# Substitutions in a nanobody against a Roadblock/LAMTOR2 protein

The target is a Roadblock/LAMTOR2 domain-containing protein from Anaeromyxobacter.

Target sequence: MGFREHLQEICRRCDGAVACTLMGMDGIEVDSHVEAEADVDLKSLLIEYSGLFRSAREASETHAAGGLAELSLSTDRILTVARVVNPEYFMVMALAPDGNFGKARYLLRVTAPRLRSEL

Starting nanobody, numbered sequentially along the chain: QVQLVETGGGLVQAGGSLRLSCATSGFTFKYYPMGWYRQAPGKERELVASITDRGSTEYADSVKGRFTISRDNAKNTISLEMNSLKPDDTAVYYCNIETGLFGSFHNWGQGTQVTVSS

Co-folded model of the target and the binder:
């Protein structure tokens, strides 16, 4: 199963999924799947969130909290959950505000080791 | 940083064949889905063929059965074998990372001209 198929499966299994993407920490997208239209500019938003994600990683290491595993951001119009796959790559899933956030977090957690073995 | 260099275009008669090649650098090629795109005069750039990191391919309806995309992860290249060429295939051909939610479309190469005479 390739990267695209993993992202498609995550979205298919999660109510309220909008999109799921595999990204480099440098902001270059490896692959993605779009499940639904979003009311927000996801490209611009996820670029900005990549910076916050890097800052969170750095803070965790600086203060000996260990490696970052997950960051979530909730706004009125979109839920975002990001999960580190390895030091170079992470997944991001965007959901409608009423989406199944708990299942999204679970699906990213169980999929990350599968993608890690392929990166 | 991402660099893409297309080669192999030229003038060919209808029914003929060409093989395009794309040399890439600036990213870990084997992880990325890739596509061939084309732009005819006065038209928008369109996806012609794509290939995933695992080698699954998709083609535009207008080229199915005539074109074949392939990748060589050892050489960081993709190729497009074009057979049974038609005048409507005349365009500048480009390769790039196949965009999903984000893309590197701002980092296009110069492309390679394919001209199919009737």
């Amino acid at each position: 199963m390739g990267f695209r198929e993993h992202l498609q499966e995550i979205c298919r299994r999660c109510d309220g999924a909008v999109a799921c993407t595999l990204m480099g920490m440098d902001g270059i997208e490896v692959d993605s799947h779009v499940e639904a239209e979003a009311d927000v500019d996801l490209k611009s938003l996820l670029i900005e969130y990549s910076g916050l994600f890097r800052s969170a990683r750095e803070a965790s290491e600086t203060h000996a909290a260990g490696g970052l595993a997950e960051l979530s951001l909730s706004t009125d119009r979109i839920l975002t959950v990001a999960r580190v796959v390895n030091p170079e790559y992470f997944m991001v899933m965007a959901l409608a505000p009423d989406g199944n956030f708990g299942k999204a977090r679970y699906l990213l957690r169980v999929t990350a080791p599968r993608l890690r073995s392929e990166l | 940083q991402v660099q893409l260099v297309e080669t192999g275009g030229g003038l060919v008669q209808a029914g003929g064949s060409l093989r395009l090649s794309c040399a890439t650098s600036g990213f870990t090629f084997k992880y990325y889905p890739m596509g061939w795109y084309r732009q005819a005069p006065g038209k928008e750039r369109e996806l012609v063929a794509s290939i995933t990191d695992r080698g699954s391919t998709e083609y535009a309806d207008s080229v199915k059965g005539r074109f074949t995309i392939s990748r060589d992860n050892a050489k960081n290249t993709i190729s497009l074998e074009m057979n049974s060429l038609k005048p409507d295939d005349t365009a500048v051909y480009y390769c790039n990372i196949e965009t999903g939610l984000f893309g590197s479309f701002h980092n296009w190469g110069q492309g390679t001209q394919v001209t199919v005479s009737s």

Every structure and change in binding described here is a computational prediction, and none has been observed experimentally.

1. Y32E/T52K/F102I is predicted to be severely damaging against our baseline, the starting nanobody. In that baseline, the binder's Tyr32 in CDR1 rests on the target's Ile28, Glu29 and Val30, and its Thr52 in CDR2 meets target Arg4. Its Phe102 in CDR3 lies against a largely hydrophobic patch that includes target Met23, Leu42, Leu46 and Ile47. The candidate has no reliable pose, so we can only infer a cause: it puts an acid beside Glu29 and a base beside Arg4, and removes a well-packed ring.

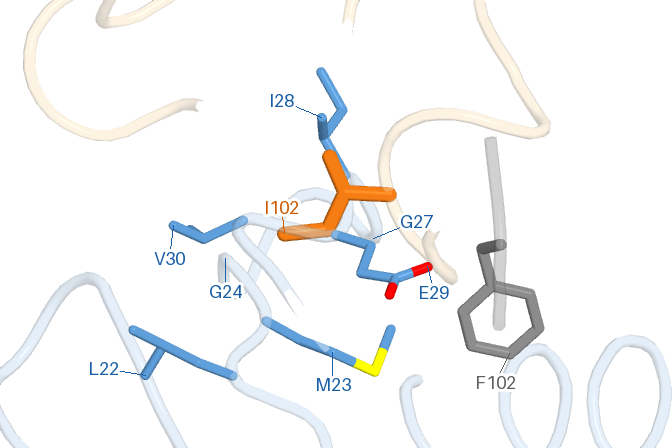
F102I is shown near target Met23, Ile28 and Glu29, with the old side chain gray, the new one orange and target residues blue. Each close-up shows one of several predicted models, with close polar atoms joined by dashes; the description keeps to bonds found in a majority of the models.

2. With Y31T/Y32F/F102S, we expect binding to be badly hurt, and no convincing complex emerges. The binder's Tyr31 normally packs against target Phe3, Tyr89 and Leu119. Threonine there and serine at 102 both put a small polar group in place of a ring, probably leaving hydrophobic surface uncovered.

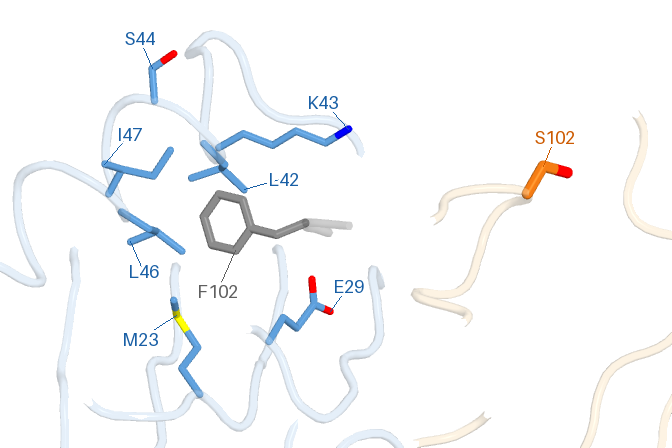
F102S appears with target Met23, Leu42, Leu46 and Ile47.

3. Y31E/G103R is also predicted to be very damaging. The binder cannot be placed with confidence. Glutamate seems a poor partner for the target's Phe3 and Leu119, while arginine may crowd CDR3 where Gly103 only grazes target Glu29.

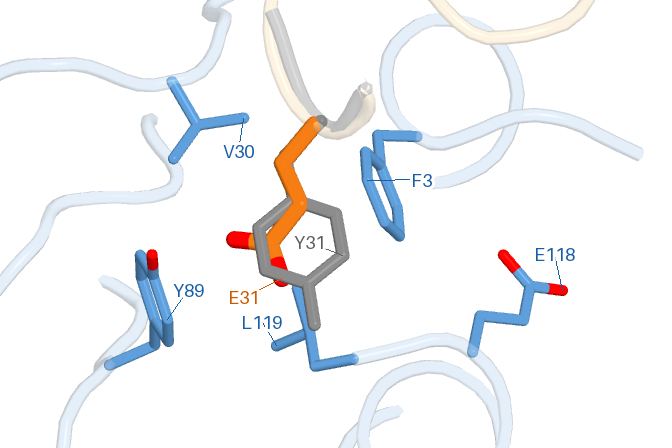
Y31E is drawn among target Phe3, Tyr89 and Leu119.

4. The pair E98S/G100H is expected to hurt. Serine gives up the salt bridge from the binder's Glu98 to target Arg4, and histidine adds bulk where Gly100 brushes target Glu29 and Ser32. Without a dependable pose, either could be responsible.

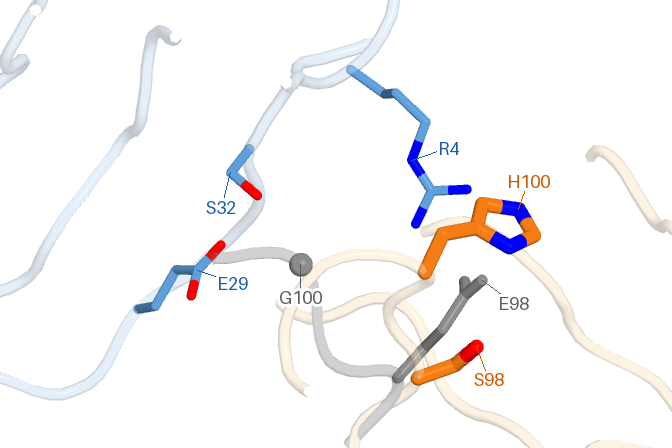
E98S and G100H are shown with target Arg4, Glu29 and Ser32.

5. For Y31R/L101Q, the prediction is heavy damage, with the binding position left uncertain. The binder's Leu101 packs on target Val34, and its backbone hydrogen-bonds to target Glu29, Ser32 and Lys43. Glutamine could in principle keep those bonds, but both substitutions bring polar groups to hydrophobic contacts.

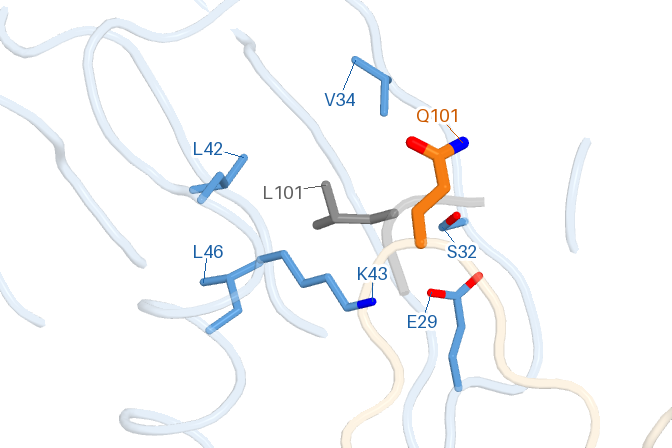
L101Q is seen beside target Glu29, Ser32, Val34 and Lys43.

6. E98A/F102E is expected to hurt a great deal. No trustworthy pose remains. Alanine cannot pair with target Arg4, and glutamate at binder position 102 would face target Leu42, Leu46 and Ile47, where burying a charge is likely to be costly.

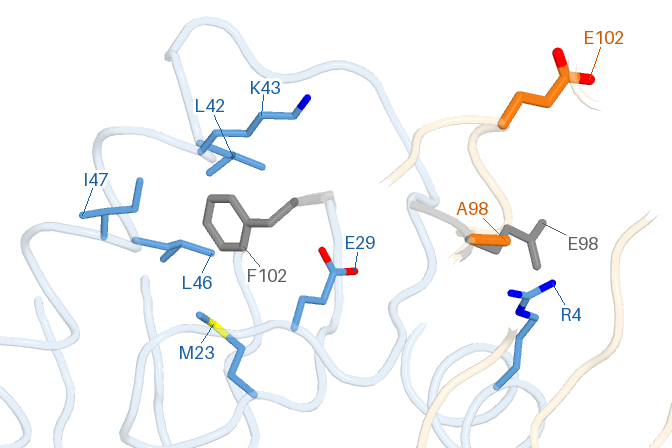
E98A and F102E appear with target Arg4, Leu42, Leu46 and Ile47.

7. T28V/Y32R/L101I is predicted to do major damage, again without a settled pose. The binder's Thr28 has only a glancing contact with target Tyr89, so suspicion falls more on the other two. Arginine replaces the ring lying along target Ile28 to Val30, and isoleucine branches close to a backbone that hydrogen-bonds to the target.

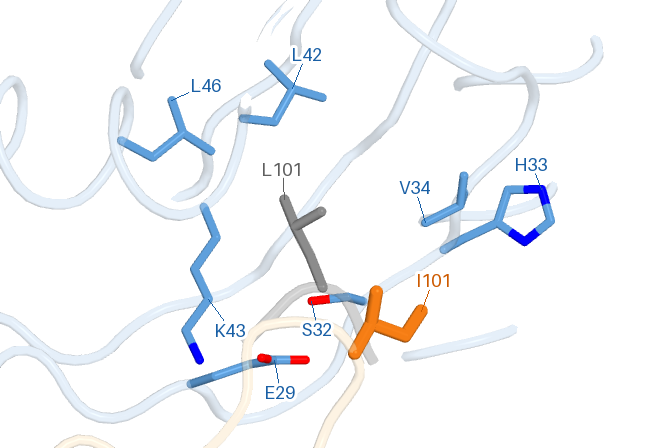
L101I is drawn near target Glu29, Ser32 and Val34.

8. We expect D53I/G100Y/F102L to hurt severely. The binder's Asp53 touches target Phe3 and sits near the like-charged target Asp31, so isoleucine could relieve a repulsion. But the candidate also adds a large ring at 100 and removes one at 102, and it yields no credible complex in which to separate these effects.

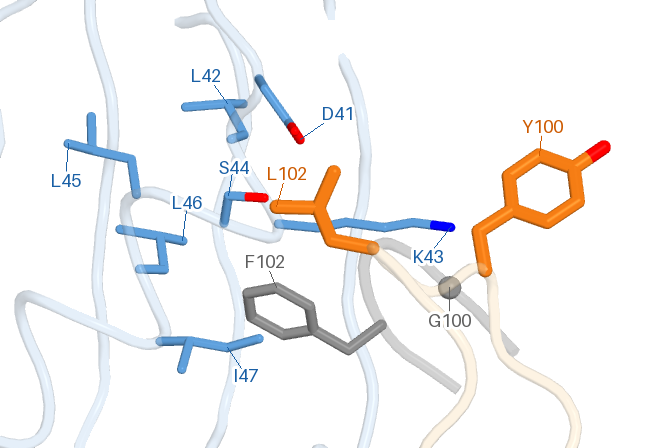
G100Y and F102L are shown with target Leu42, Lys43, Leu46 and Ile47.

9. G100K/S104A is predicted to be damaging, and its pose is unresolved. The binder's Ser104 has no persistent target contact in this baseline. That points tentatively to lysine, which may fit poorly at 100 despite the opposite charge of nearby target Glu29.

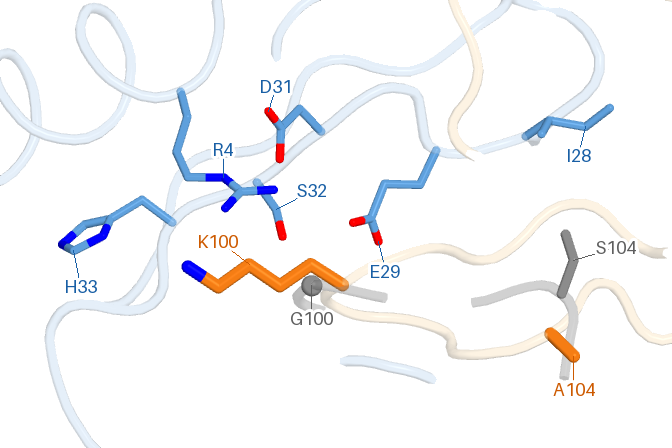
G100K and S104A appear with target Glu29, Asp31 and Ser32.

10. Y31F/P33A/E98Q is predicted to be highly advantageous and becomes the baseline. The binder's Phe31 keeps the packing on target Phe3, Tyr89 and Leu119. Where its Pro33 rested on target Asp31, Ala33 makes a backbone-to-backbone hydrogen bond with target Val30, plausibly because alanine has the amide hydrogen that proline lacks. Binder Gln98 holds target Arg4 by a hydrogen bond, so the salt bridge appears dispensable. Binder Leu101 also gains packing on target Ala19 and Thr21. The credit belongs to the three substitutions together.

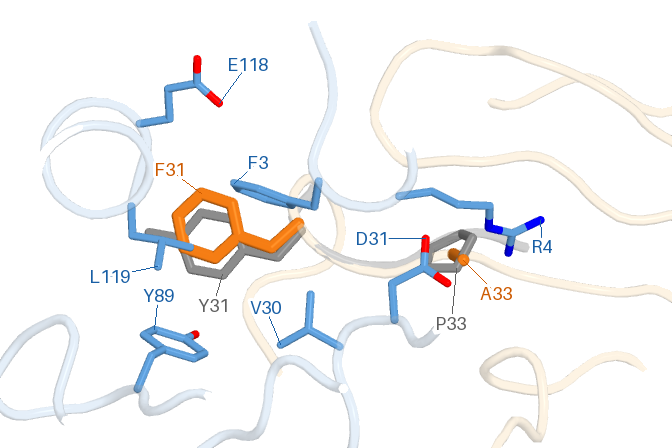
Y31F and P33A are drawn with target Phe3, Val30, Asp31, Tyr89 and Leu119.

11. G100L/L101G is expected to help, and we carry it forward as the baseline. In effect, the binder's leucine moves back one position. Leu100 keeps the backbone bond that Gly100 made to target Glu29, adds one to Lys43 and packs on Ser32. Gly101 still bonds to target Glu29, but gives up the bond to Ser32 and the leucine's packing. Binder Phe102 leaves target Met23 and gains Ser32, Val34 and Leu42, suggesting that the glycine makes room for the ring to settle.

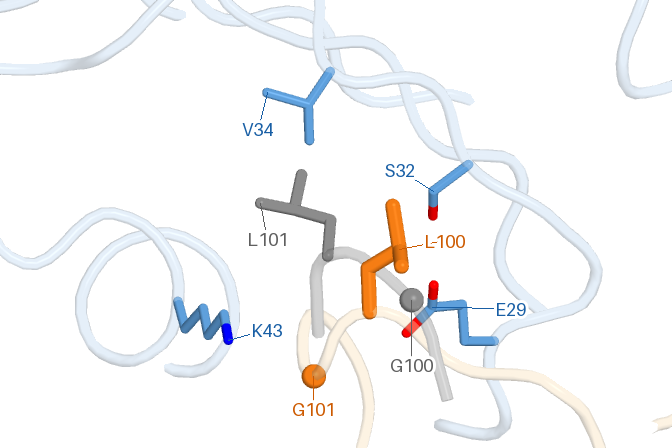
G100L and L101G are shown with target Glu29, Ser32, Val34 and Lys43.

12. Against this baseline, Y32F/E58N is predicted to be damaging. The binder's Phe32 covers target Ile28, Glu29 and Val30 as tyrosine did, and its Phe105 gains contact with target Ile28. Asn58 in CDR2 loses the faint contact Glu58 had with target Arg4. Weaker charge attraction or the missing hydroxyl may matter, but the contacts offer no clear explanation.

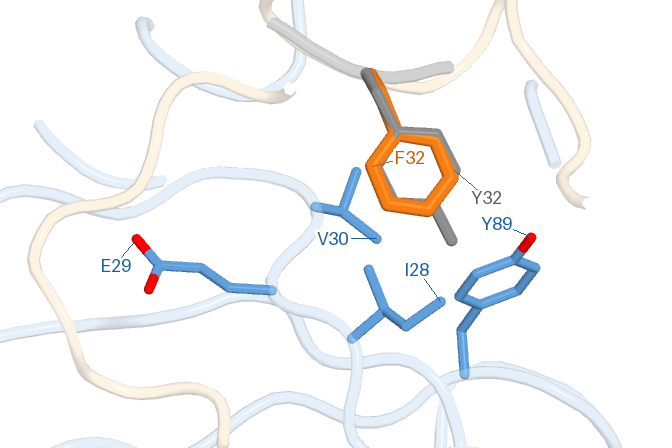
Y32F appears against target Ile28, Glu29 and Val30.

13. D53F/F102Y is expected to hurt greatly, leaving no reliable pose. In the current baseline, the binder's Asp53 hydrogen-bonds to the backbone of target Phe3, which a phenylalanine side chain cannot do. Tyrosine at 102 may also push a hydroxyl into a snug, mostly nonpolar site.

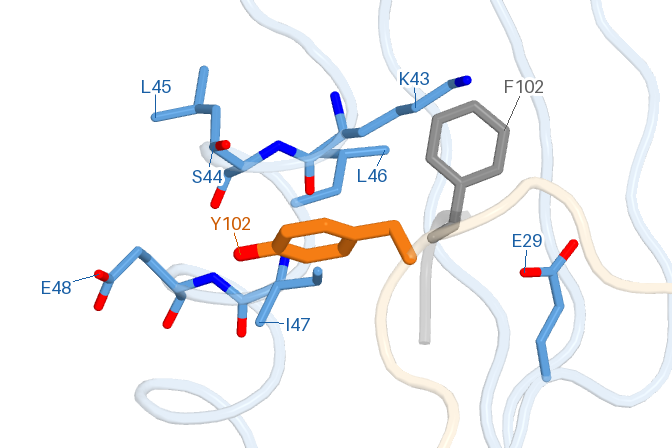
F102Y is drawn near target Lys43, Leu46 and Ile47.

14. Severe damage is predicted for Y32W/A33D, which cannot be positioned with any certainty. Tryptophan may be too large for the target's Ile28 to Val30 stretch, and aspartate at binder position 33 would sit close to target Asp31, risking repulsion.

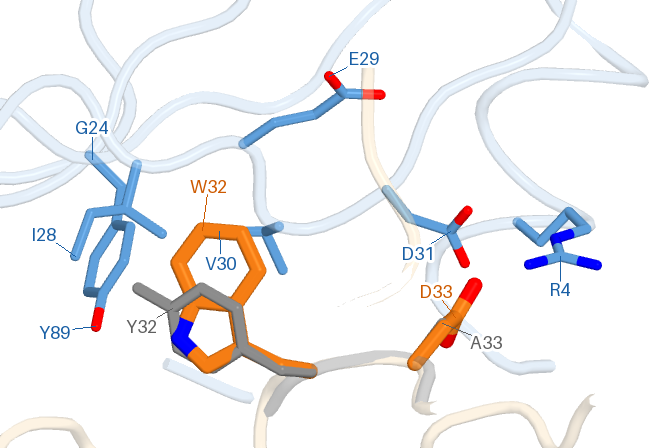
Y32W and A33D are shown with target Ile28, Glu29, Val30 and Asp31.

15. I97T/S104Q is predicted to be strongly damaging. The binder's Ile97 lightly touches target Ile28 and Glu29, and its Ser104 now makes a backbone-to-backbone hydrogen bond with target Gly27. Neither replacement keeps a lasting contact, and binder Gly101 loses its bond to target Glu29. These flanking residues may therefore hold CDR3 in shape.

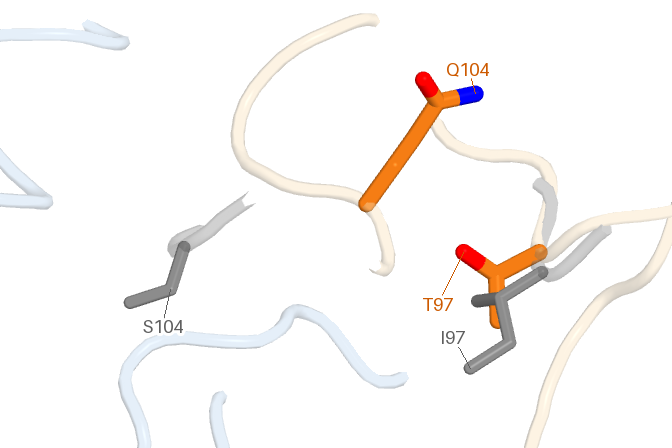
I97T and S104Q appear with no target residue close enough to draw.

16. We expect F102I/S104G to hurt badly, and its pose is undetermined. Isoleucine probably cannot match the binder ring's reach from target Thr21 and Val34 across to Leu42 and Leu46. Glycine may also loosen the backbone that bonds to target Gly27.

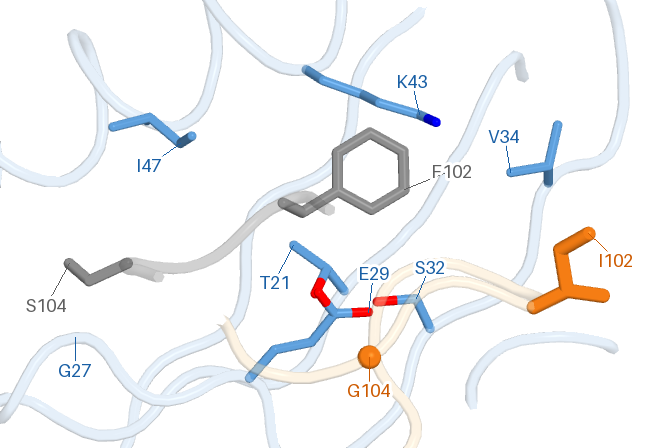
F102I and S104G are drawn with target Thr21, Gly27, Val34 and Lys43.

17. F31Y/T52S/L100G is predicted to be very damaging. The binder's Tyr31 keeps the same partners, but the pose shifts and Ser52 loses the threonine's contact with target Arg4. Gly100 trades backbone bonds to target Glu29 and Lys43 for bonds to Asp31 and Ser32. The bonds from binder Asp53 to target Phe3 and from binder Gly101 to target Glu29 disappear, as does the packing of binder Phe102 on target Thr21.

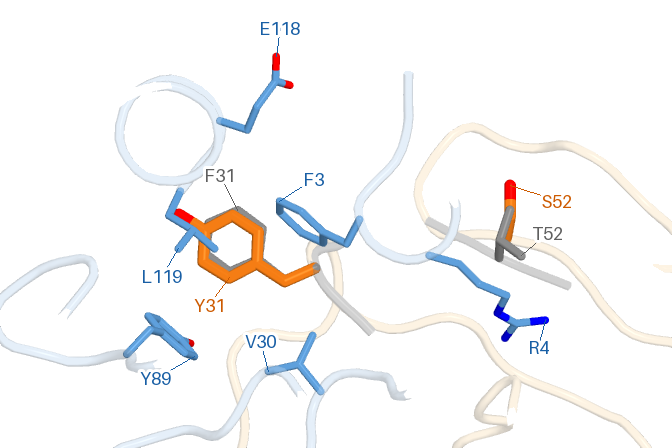
F31Y and T52S are shown with target Phe3, Arg4, Tyr89 and Leu119.

18. F31Y/L100G, the same candidate without T52S, is also expected to hurt severely. Binder Tyr31 again keeps its packing, while Gly100 loses the bonds to target Glu29 and Lys43 and only skims Ser32. Binder Asp53 again loses its bond to target Phe3. So T52S is not needed for a large predicted loss, though it may account for the shifted pose. Glycine at 100 served earlier beside Leu101, so perhaps two adjacent glycines leave the loop too flexible; a contribution from F31Y remains possible.

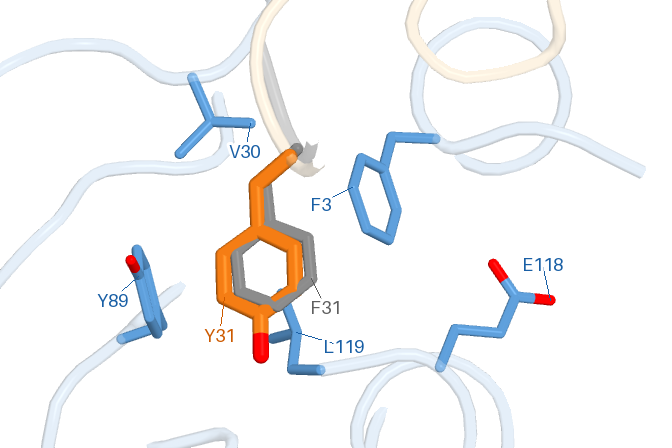
F31Y appears among target Phe3, Tyr89 and Leu119.

The best design is candidate 11, which carries Y31F/P33A/E98Q/G100L/L101G. It has a confidently modelled interface and is predicted to bind far better than the starting nanobody.

Final sequence: QVQLVETGGGLVQAGGSLRLSCATSGFTFKFYAMGWYRQAPGKERELVASITDRGSTEYADSVKGRFTISRDNAKNTISLEMNSLKPDDTAVYYCNIQTLGFGSFHNWGQGTQVTVSS

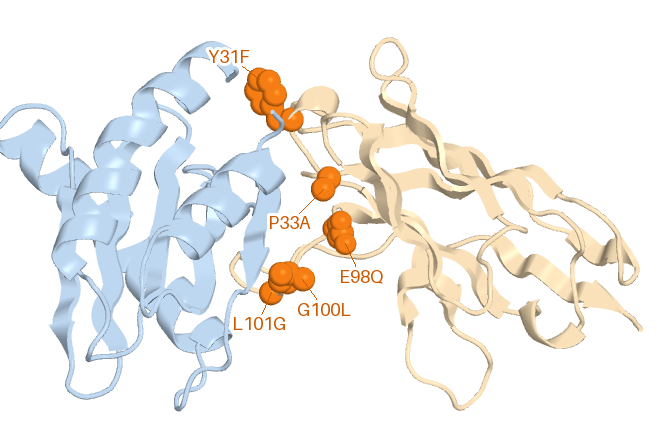
The whole final complex shows the target in pale blue and the binder in pale orange, with side chains that differ from the start as orange spheres.

So what does this target want? The predictions favor a CDR3 whose backbone, from 100 to 103, hydrogen-bonds to target Glu29, with Leu100 also bonding to target Lys43 and Ser104 to target Gly27. They favor leucine followed by glycine at 100 and 101, then phenylalanine at 102 against the target's Val34, Leu42 and Leu46.

In CDR1, they favor Phe31 against target Phe3, Tyr89 and Leu119, Tyr32 along target Ile28 to Val30, and a small, uncharged residue at 33. Around the target's N-terminus, binder Thr52 and Gln98 meet Arg4 and binder Asp53 bonds to the Phe3 backbone, while binder Arg54 forms a salt bridge with target Glu118.

The predictions argue against replacing Phe102, putting charges at binder positions 31 to 33, having glycine at both 100 and 101, or disturbing Ile97 and Ser104 together. Because every candidate combines substitutions, these preferences are firmer for the combinations than for any single residue.